Engineer: How does an antibody grip a helical surface where glutamates crowd around a tyrosine and a leucine? That is the problem at this site on a bacterial gamma-glutamylcyclotransferase.

The target: MITKLQPHQVFVYGANLAGRHGAGAAKQAMQWGAVYGRDGLSGQTYGICTKDAQIRTLPLHRIQEHVSEFLYESEERPQLEFLVTRIGCGLAGYTDEQIAPMFRHASANVKLPELWVKLLSAQQK

The starting Fv: VH: QVQLVQSGAEVKKPGASVKVSCKASGYTFTDHYINWVRQAPGQGLEWIGVIDPEDDETWLDQKFKDRVTITVDKSTSTAYMELSSLRSEDTAVYYCARMTRSVGLIDYWGQGTLVTVSS VL: EIVLTQSPATLSLSPGERATLSCRASESDDDLEYLLLNWFQQKPGQPPKLLIHAAKRLQSGVPSRFSGSGSGTDFTLTISSLEPEDFAVYFCQQGDRRTSTFGGGTKVEIK

Co-folded model of the target and the binder:
Amino acid sequence: MITKLQPHQVFVYGANLAGRHGAGAAKQAMQWGAVYGRDGLSGQTYGICTKDAQIRTLPLHRIQEHVSEFLYESEERPQLEFLVTRIGCGLAGYTDEQIAPMFRHASANVKLPELWVKLLSAQQK
Amino acid sequence: QVQLVQSGAEVKKPGASVKVSCKASGYTFTDHYINWVRQAPGQGLEWIGVIDPEDDETWLDQKFKDRVTITVDKSTSTAYMELSSLRSEDTAVYYCARMTRSVGLIDYWGQGTLVTVSS
Amino acid sequence: EIVLTQSPATLSLSPGERATLSCRASESDDDLEYLLLNWFQQKPGQPPKLLIHAAKRLQSGVPSRFSGSGSGTDFTLTISSLEPEDFAVYFCQQGDRRTSTFGGGTKVEIK
Repeated sequence: MITKLQPHQVFVYGANLAGRHGAGAAKQAMQWGAVYGRDGLSGQTYGICTKDAQIRTLPLHRIQEHVSEFLYESEERPQLEFLVTRIGCGLAGYTDEQIAPMFRHASANVKLPELWVKLLSAQQK
Repeated sequence: QVQLVQSGAEVKKPGASVKVSCKASGYTFTDHYINWVRQAPGQGLEWIGVIDPEDDETWLDQKFKDRVTITVDKSTSTAYMELSSLRSEDTAVYYCARMTRSVGLIDYWGQGTLVTVSS
Repeated sequence: EIVLTQSPATLSLSPGERATLSCRASESDDDLEYLLLNWFQQKPGQPPKLLIHAAKRLQSGVPSRFSGSGSGTDFTLTISSLEPEDFAVYFCQQGDRRTSTFGGGTKVEIK
């Protein structure tokens, strides 16, 4: 559980297309600059959409589109450290095995959950 | 500001070789891939290959596999593409292009190098 | 291997008109190793310029009259109202980190 951020760290959480941050990691992100009505980079947070505007879980290919945008944005900001939560695996209901592969090519400044690091290392064999 | 500056135009005879350079600036050279793409006059874009500057690993289109060598010089932040056994149909503008590691996005292109192959 | 088919090959329009360009992939992009579809603009004598990445994301500095849509195998680039500088060739592109493929291009020209 991430409870404290250093100034260069960004909390990465699962968001919805309406930018409503009322539950789970999204609610926690409000303390670090997530803003009602926004996803993407805001303050020391980054929202990756895993749900639509009606809070229904997005299909995996739609989540992959949002993850791809995050990976691009994070790669262009090497001075920041992005702390990724298990997006898509809580309220959205996907497994770690379904989501973690989307992050396989994350740049060095993206810090993945320990379980995802293990999953991705095993799959590279 | 990312910039890719390529070597100047070349005129070659059939059977010769050409080596095009691409000097990168404005980013850490080994943090992104370099692609090579060509375009014959009035035609579309044809991907040639890509190199990972970190470990020199390359991937080439099968059409070019026996005639193209892609290399990098990390100390000068420069990529090279050499095409051998030139034919008239190799007349084209040759581009280098940067590609992000995380999503494989080709985001910046060199100005292009015209290679003309004529007898 | 994915083949990208663009249509039409040429689109003859006047400034102010809406342009709709199509790109069709021979295979779906649901493989996690395949990259999402991108769009490039190329003006005569210039290198290609990235317009849209991940099917619908505008690159910084690209005017809002450009938009991308589609998923799976069918993708569309739309220019809502053509400006003189928009008359160019447009390419779609897809691939993974080890290969890349371009569509044949759509030339948007003045009627």

Analyst: It has to cover greasy side chains while giving nearby charges polar partners. Every structure and binding verdict here is computed, not measured. Numbering is sequential along each chain.

Initially, the heavy-chain CDR-H3 loop lies against target L71, Y72, E75 and E76, while the light chain reaches target E65, E69, R104 and H105.

Engineer: Would heavy-chain S102N with light-chain L36A help or hurt?

Analyst: Hurt, badly, the prediction says. Heavy-chain S102 hydrogen-bonds to target E75 and the L71 backbone, and light-chain L36 rests against target E65. Asparagine may crowd the serine's spot and alanine gives up bulk, but the mutant has no reliable placement to inspect.

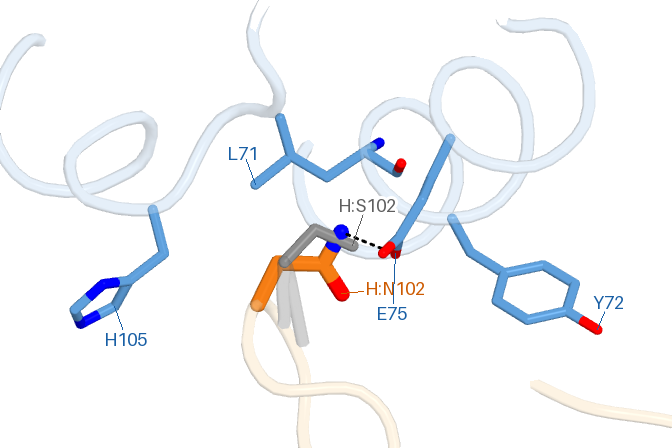
Heavy-chain S102N near target L71, Y72 and E75, with the old side chain gray, the new one orange and target residues blue. Throughout, dashed lines are the polar contacts of just the one model drawn; a bond that most other predictions lack is treated as absent in the text.

Engineer: Is it a worse binder with heavy-chain S102Q and D107T plus light-chain L32A?

Analyst: Yes, it is predicted to bind far worse, with no dependable pose. Threonine removes a negative charge beside target E76, but glutamine lengthens position 102, and alanine shortens a leucine lying against target Q64 and P101. I cannot divide the blame.

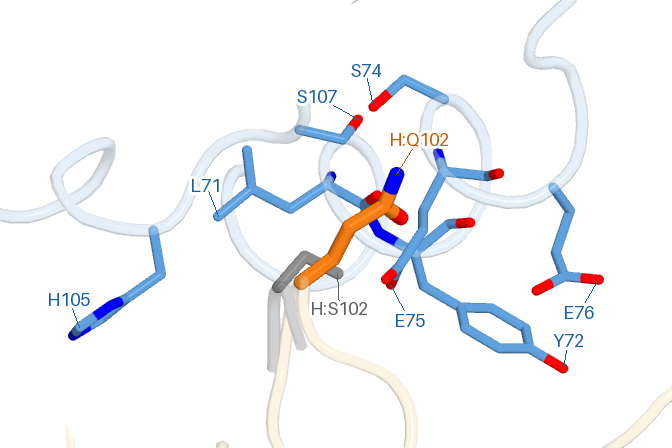
Heavy-chain S102Q, laid onto the earlier pose, near target L71, Y72 and E75.

Engineer: Should heavy-chain R98N and D107N with light-chain L36P bind worse than the current lead?

Analyst: Yes, it should be far worse. Heavy-chain R98 loses its salt bridge to target E76, and none of the new residues holds a contact. The binder shifts, pulling heavy-chain T100 off target Y72 and breaking the heavy-chain S102 bond to the target backbone. That bridge may be an anchor.

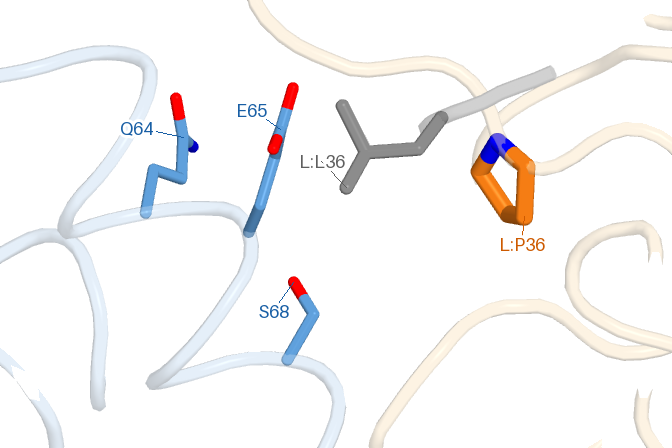
Light-chain L36P near target Q64, E65 and S68.

Engineer: Do heavy-chain S102R and light-chain E33H and L36N help or hurt?

Analyst: They hurt greatly in the model. The arginine pairs with target E75, but in a different pose, and the light chain loses both the E33 salt bridge to target R104 and the L36 packing. One attractive charge pair does not guarantee a better interface.

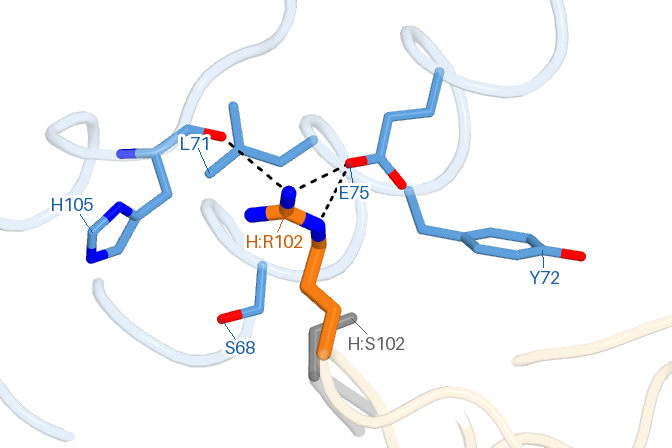
Heavy-chain S102R near target S68, L71, Y72 and E75, with the old binder laid onto the new pose.

Engineer: Is binding weaker with heavy-chain D31I and light-chain L32F and L36V?

Analyst: Yes, much weaker, by prediction. Heavy-chain 31 only grazes the target either way. Both light-chain replacements lose the leucines' contacts, with target Q64, P101 and E65, which suggests that hydrophobic shapes are not interchangeable here.

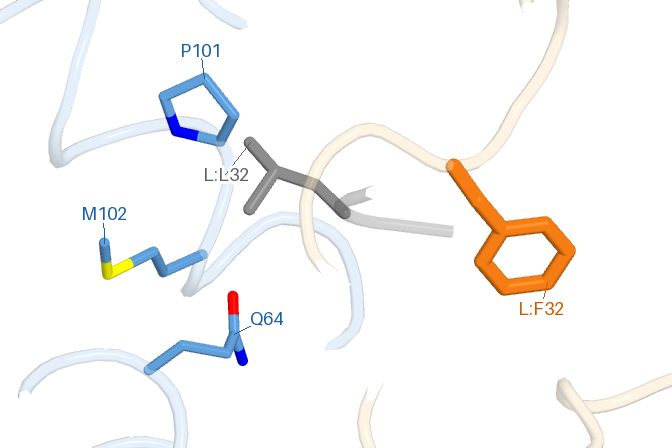
Light-chain L32F near target Q64, P101 and M102.

Engineer: For deciding what to keep, should heavy-chain R98W with D107W bind worse?

Analyst: Yes, far worse is the expectation, and no convincing pose emerges. Both original residues sit by target E76. Tryptophan cannot replace the arginine's salt bridge, and two large rings may not fit.

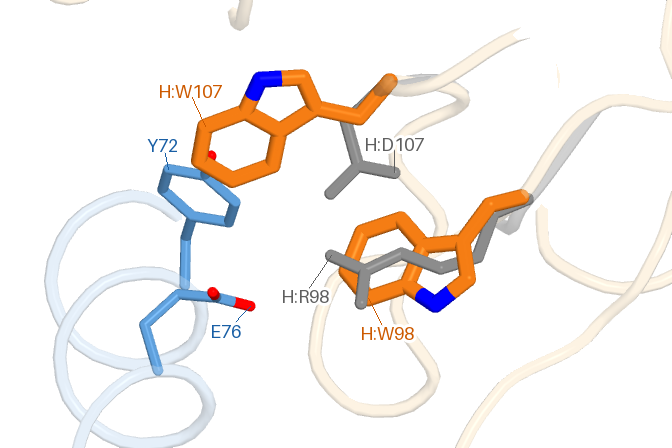
Heavy-chain R98W and D107W, laid onto the earlier pose, near target Y72 and E76.

Engineer: Would heavy-chain D31S, H32Y and T100S with light-chain L36P help or hurt?

Analyst: Help, according to the prediction, so this becomes the current lead. Where histidine only brushed the target, heavy-chain Y32 packs against target E75 and hydrogen-bonds to E76. Heavy-chain S100 stays on target Y72 and adds a bond to E75. Hydroxyls suit these carboxylates, though the four mutations share the credit.

Heavy-chain 31 remains marginal, light-chain P36 meets target S68 instead of E65, and light-chain R57 gains a bridge to target D39. Since L36P also appears in a much weaker mutant, its company evidently matters.

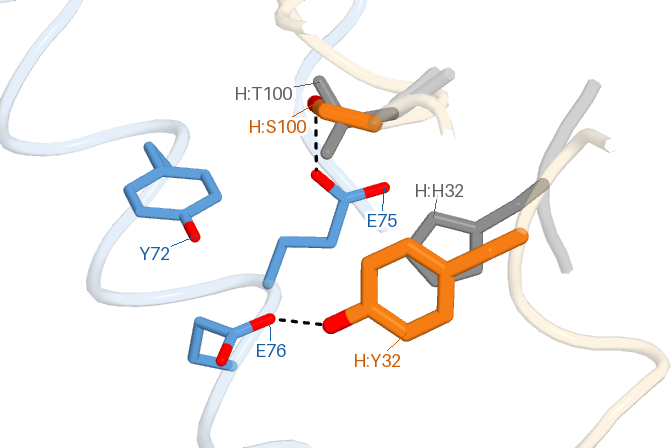
Heavy-chain T100S and H32Y near target Y72, E75 and E76.

Engineer: Does adding light-chain E33N and K56S make a worse binder?

Analyst: No, it is predicted to bind better, and both carry forward. Light-chain 33 now has no stable contact with either side chain. Light-chain K56 bridges to target E65 but also approaches the positive target R62. Serine hydrogen-bonds to E65 without that repulsion, a plausible reason for the gain. Light-chain H53 and R57 add packing on the target's glutamates, although the recent D39 bridge and heavy-chain S100 hydrogen bond disappear.

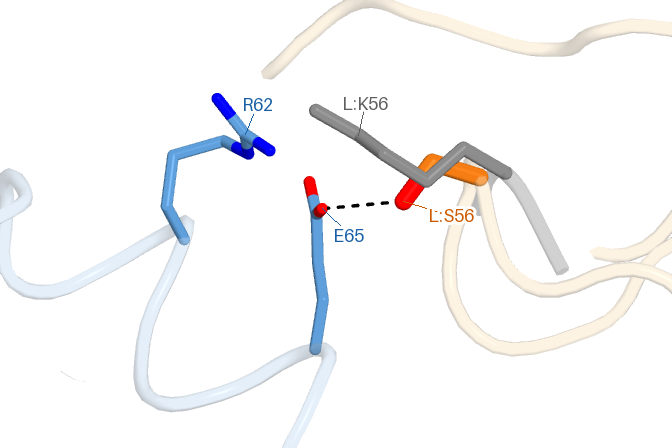
Light-chain K56S near target R62 and E65.

Engineer: Should heavy-chain D107P with light-chain N33G, Y34F and Q59H bind worse than the current lead?

Analyst: No, it should be about the same, so the lead stands. Proline stays against target Y72 and removes the charge near E76. However, heavy-chain 107 and light-chain 59 lose hydrogen bonds to Y72, and light-chain 34 leaves target Q64. Light-chain 33 stays out of contact. Gains and losses may cancel.

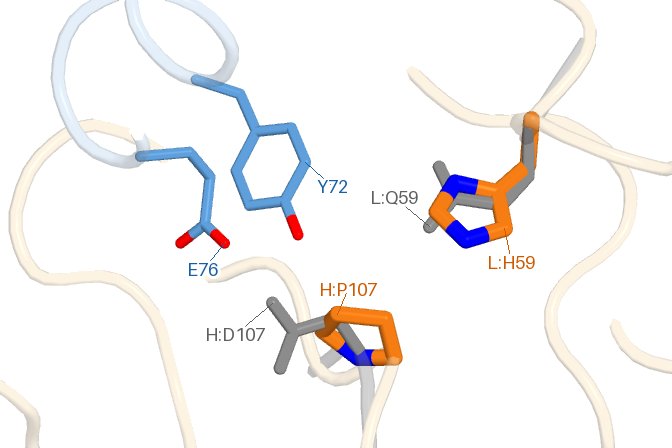
Heavy-chain D107P and light-chain Q59H near target Y72 and E76.

Engineer: Help or hurt for heavy-chain Y32R with D107W?

Analyst: Hurt, severely, in the prediction, with no trustworthy pose. Arginine looks suited to target E75 and E76, but it replaces a tyrosine that already engages both. Tryptophan may also crowd target Y72. Neither is tested alone.

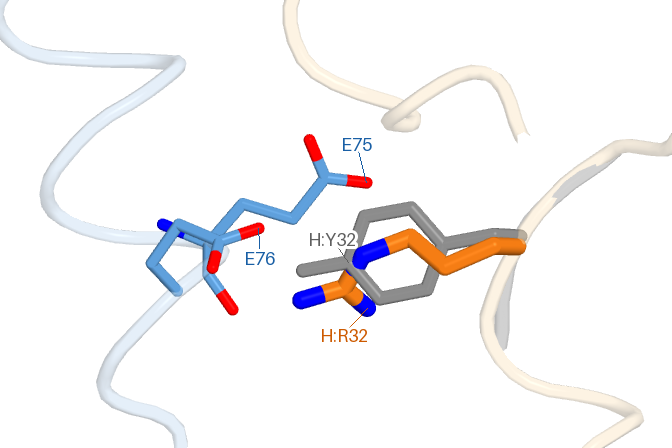
Heavy-chain Y32R, laid onto the earlier pose, near target E75 and E76.

Engineer: Is the binder worse after light-chain P36G and S56T?

Analyst: Yes, modelled binding is worse. Threonine keeps the bond to target E65 and adds packing, while glycine skims target Q64 where proline now makes no lasting contact. Light-chain Q59 loses its bond to target Y72, but other contacts form, so the interface hardly explains the drop. Glycine may loosen the loop.

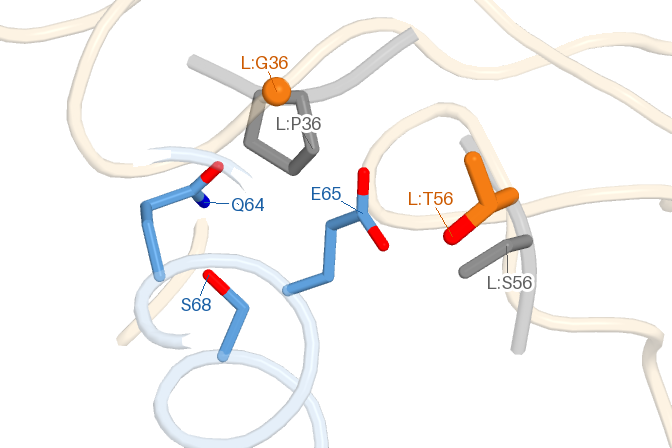
Light-chain S56T and P36G near target Q64, E65 and S68.

Engineer: Should heavy-chain G104A and D107V with light-chain Q59H bind worse than the current lead?

Analyst: No, it should bind better, and it takes over as lead. Valine packs against target Y72 without aspartate's repulsion from E76. Heavy-chain V103 also reaches Y72, and light-chain R57 packs against target H66. Positions 107 and 59 both surrender hydrogen bonds to Y72, so nonpolar cover may serve that ring well enough. Heavy-chain A104 makes no persistent contact but could stiffen the loop. No mutation is isolated.

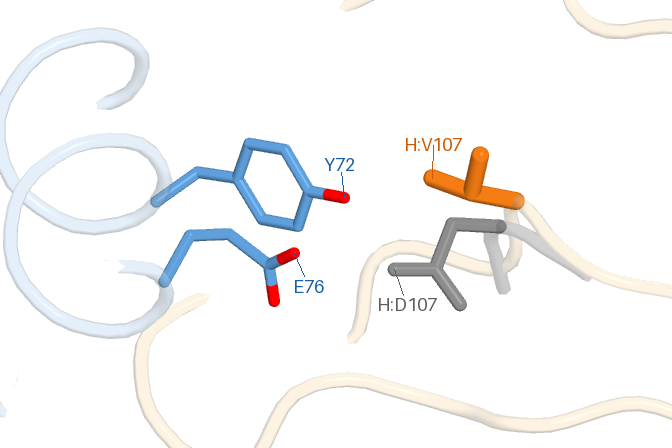
Heavy-chain D107V near target Y72 and E76.

Engineer: Would heavy-chain Y108N with light-chain A55H, R57N and R97S help or hurt?

Analyst: Hurt, as computed. Light-chain H55 and N57 form hydrogen bonds with target E65, but R57's salt bridge to target E69 goes, as does light-chain R97's hold on target H105. Heavy-chain 108 loses only a glancing contact. The new bonds apparently cannot repay the losses.

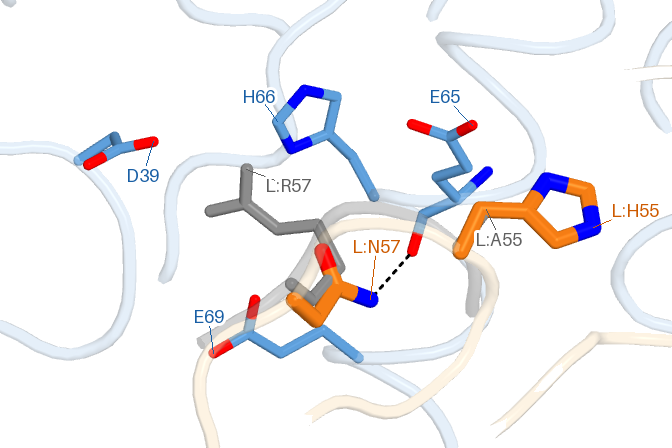
Light-chain R57N and A55H near target E65, H66 and E69.

Engineer: Is it a worse binder with heavy-chain S100G and light-chain S56K?

Analyst: Yes, far worse by prediction. Lysine restores both the bridge to target E65 and the repulsion from R62. Glycine gives up packing on target Y72, and heavy-chain S102 trades its side-chain bonds to target L71 and E75 for others, suggesting that the loop sits differently.

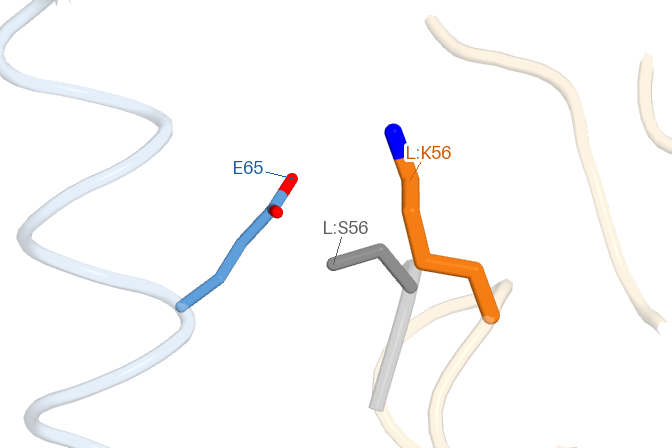
Light-chain S56K near target E65.

Engineer: Which design comes out best overall?

Analyst: The current lead, with heavy-chain D31S, H32Y, T100S, G104A and D107V and light-chain E33N, L36P, K56S and Q59H. It has a confidently modelled interface and is predicted to bind far better than the start.

Its sequence: VH: QVQLVQSGAEVKKPGASVKVSCKASGYTFTSYYINWVRQAPGQGLEWIGVIDPEDDETWLDQKFKDRVTITVDKSTSTAYMELSSLRSEDTAVYYCARMSRSVALIVYWGQGTLVTVSS VL: EIVLTQSPATLSLSPGERATLSCRASESDDDLNYLPLNWFQQKPGQPPKLLIHAASRLHSGVPSRFSGSGSGTDFTLTISSLEPEDFAVYFCQQGDRRTSTFGGGTKVEIK

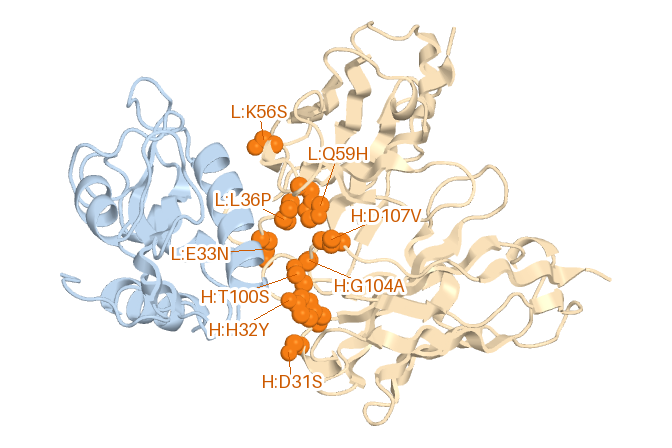
The final complex, with the target pale blue, the binder pale orange and side chains that differ from the start as orange spheres.

Engineer: So what does this target want?

Analyst: The predictions favor nonpolar cover for target Y72 from heavy-chain V103, L105 and V107, with S100 alongside. Around target L71, E75 and E76, they favor a small hydroxyl at heavy-chain 102, tyrosine at 32 and arginine at 98. On the light chain, they favor serine at 56 for target E65, with arginines at 57 and 97 for target E69 and H105.

They lean against enlarging heavy-chain 102, tryptophan at heavy-chain 107, glycine at heavy-chain 100 or light-chain 36, and like charges beside target R62 or E76. Every mutant combines mutations, so these preferences remain inferences.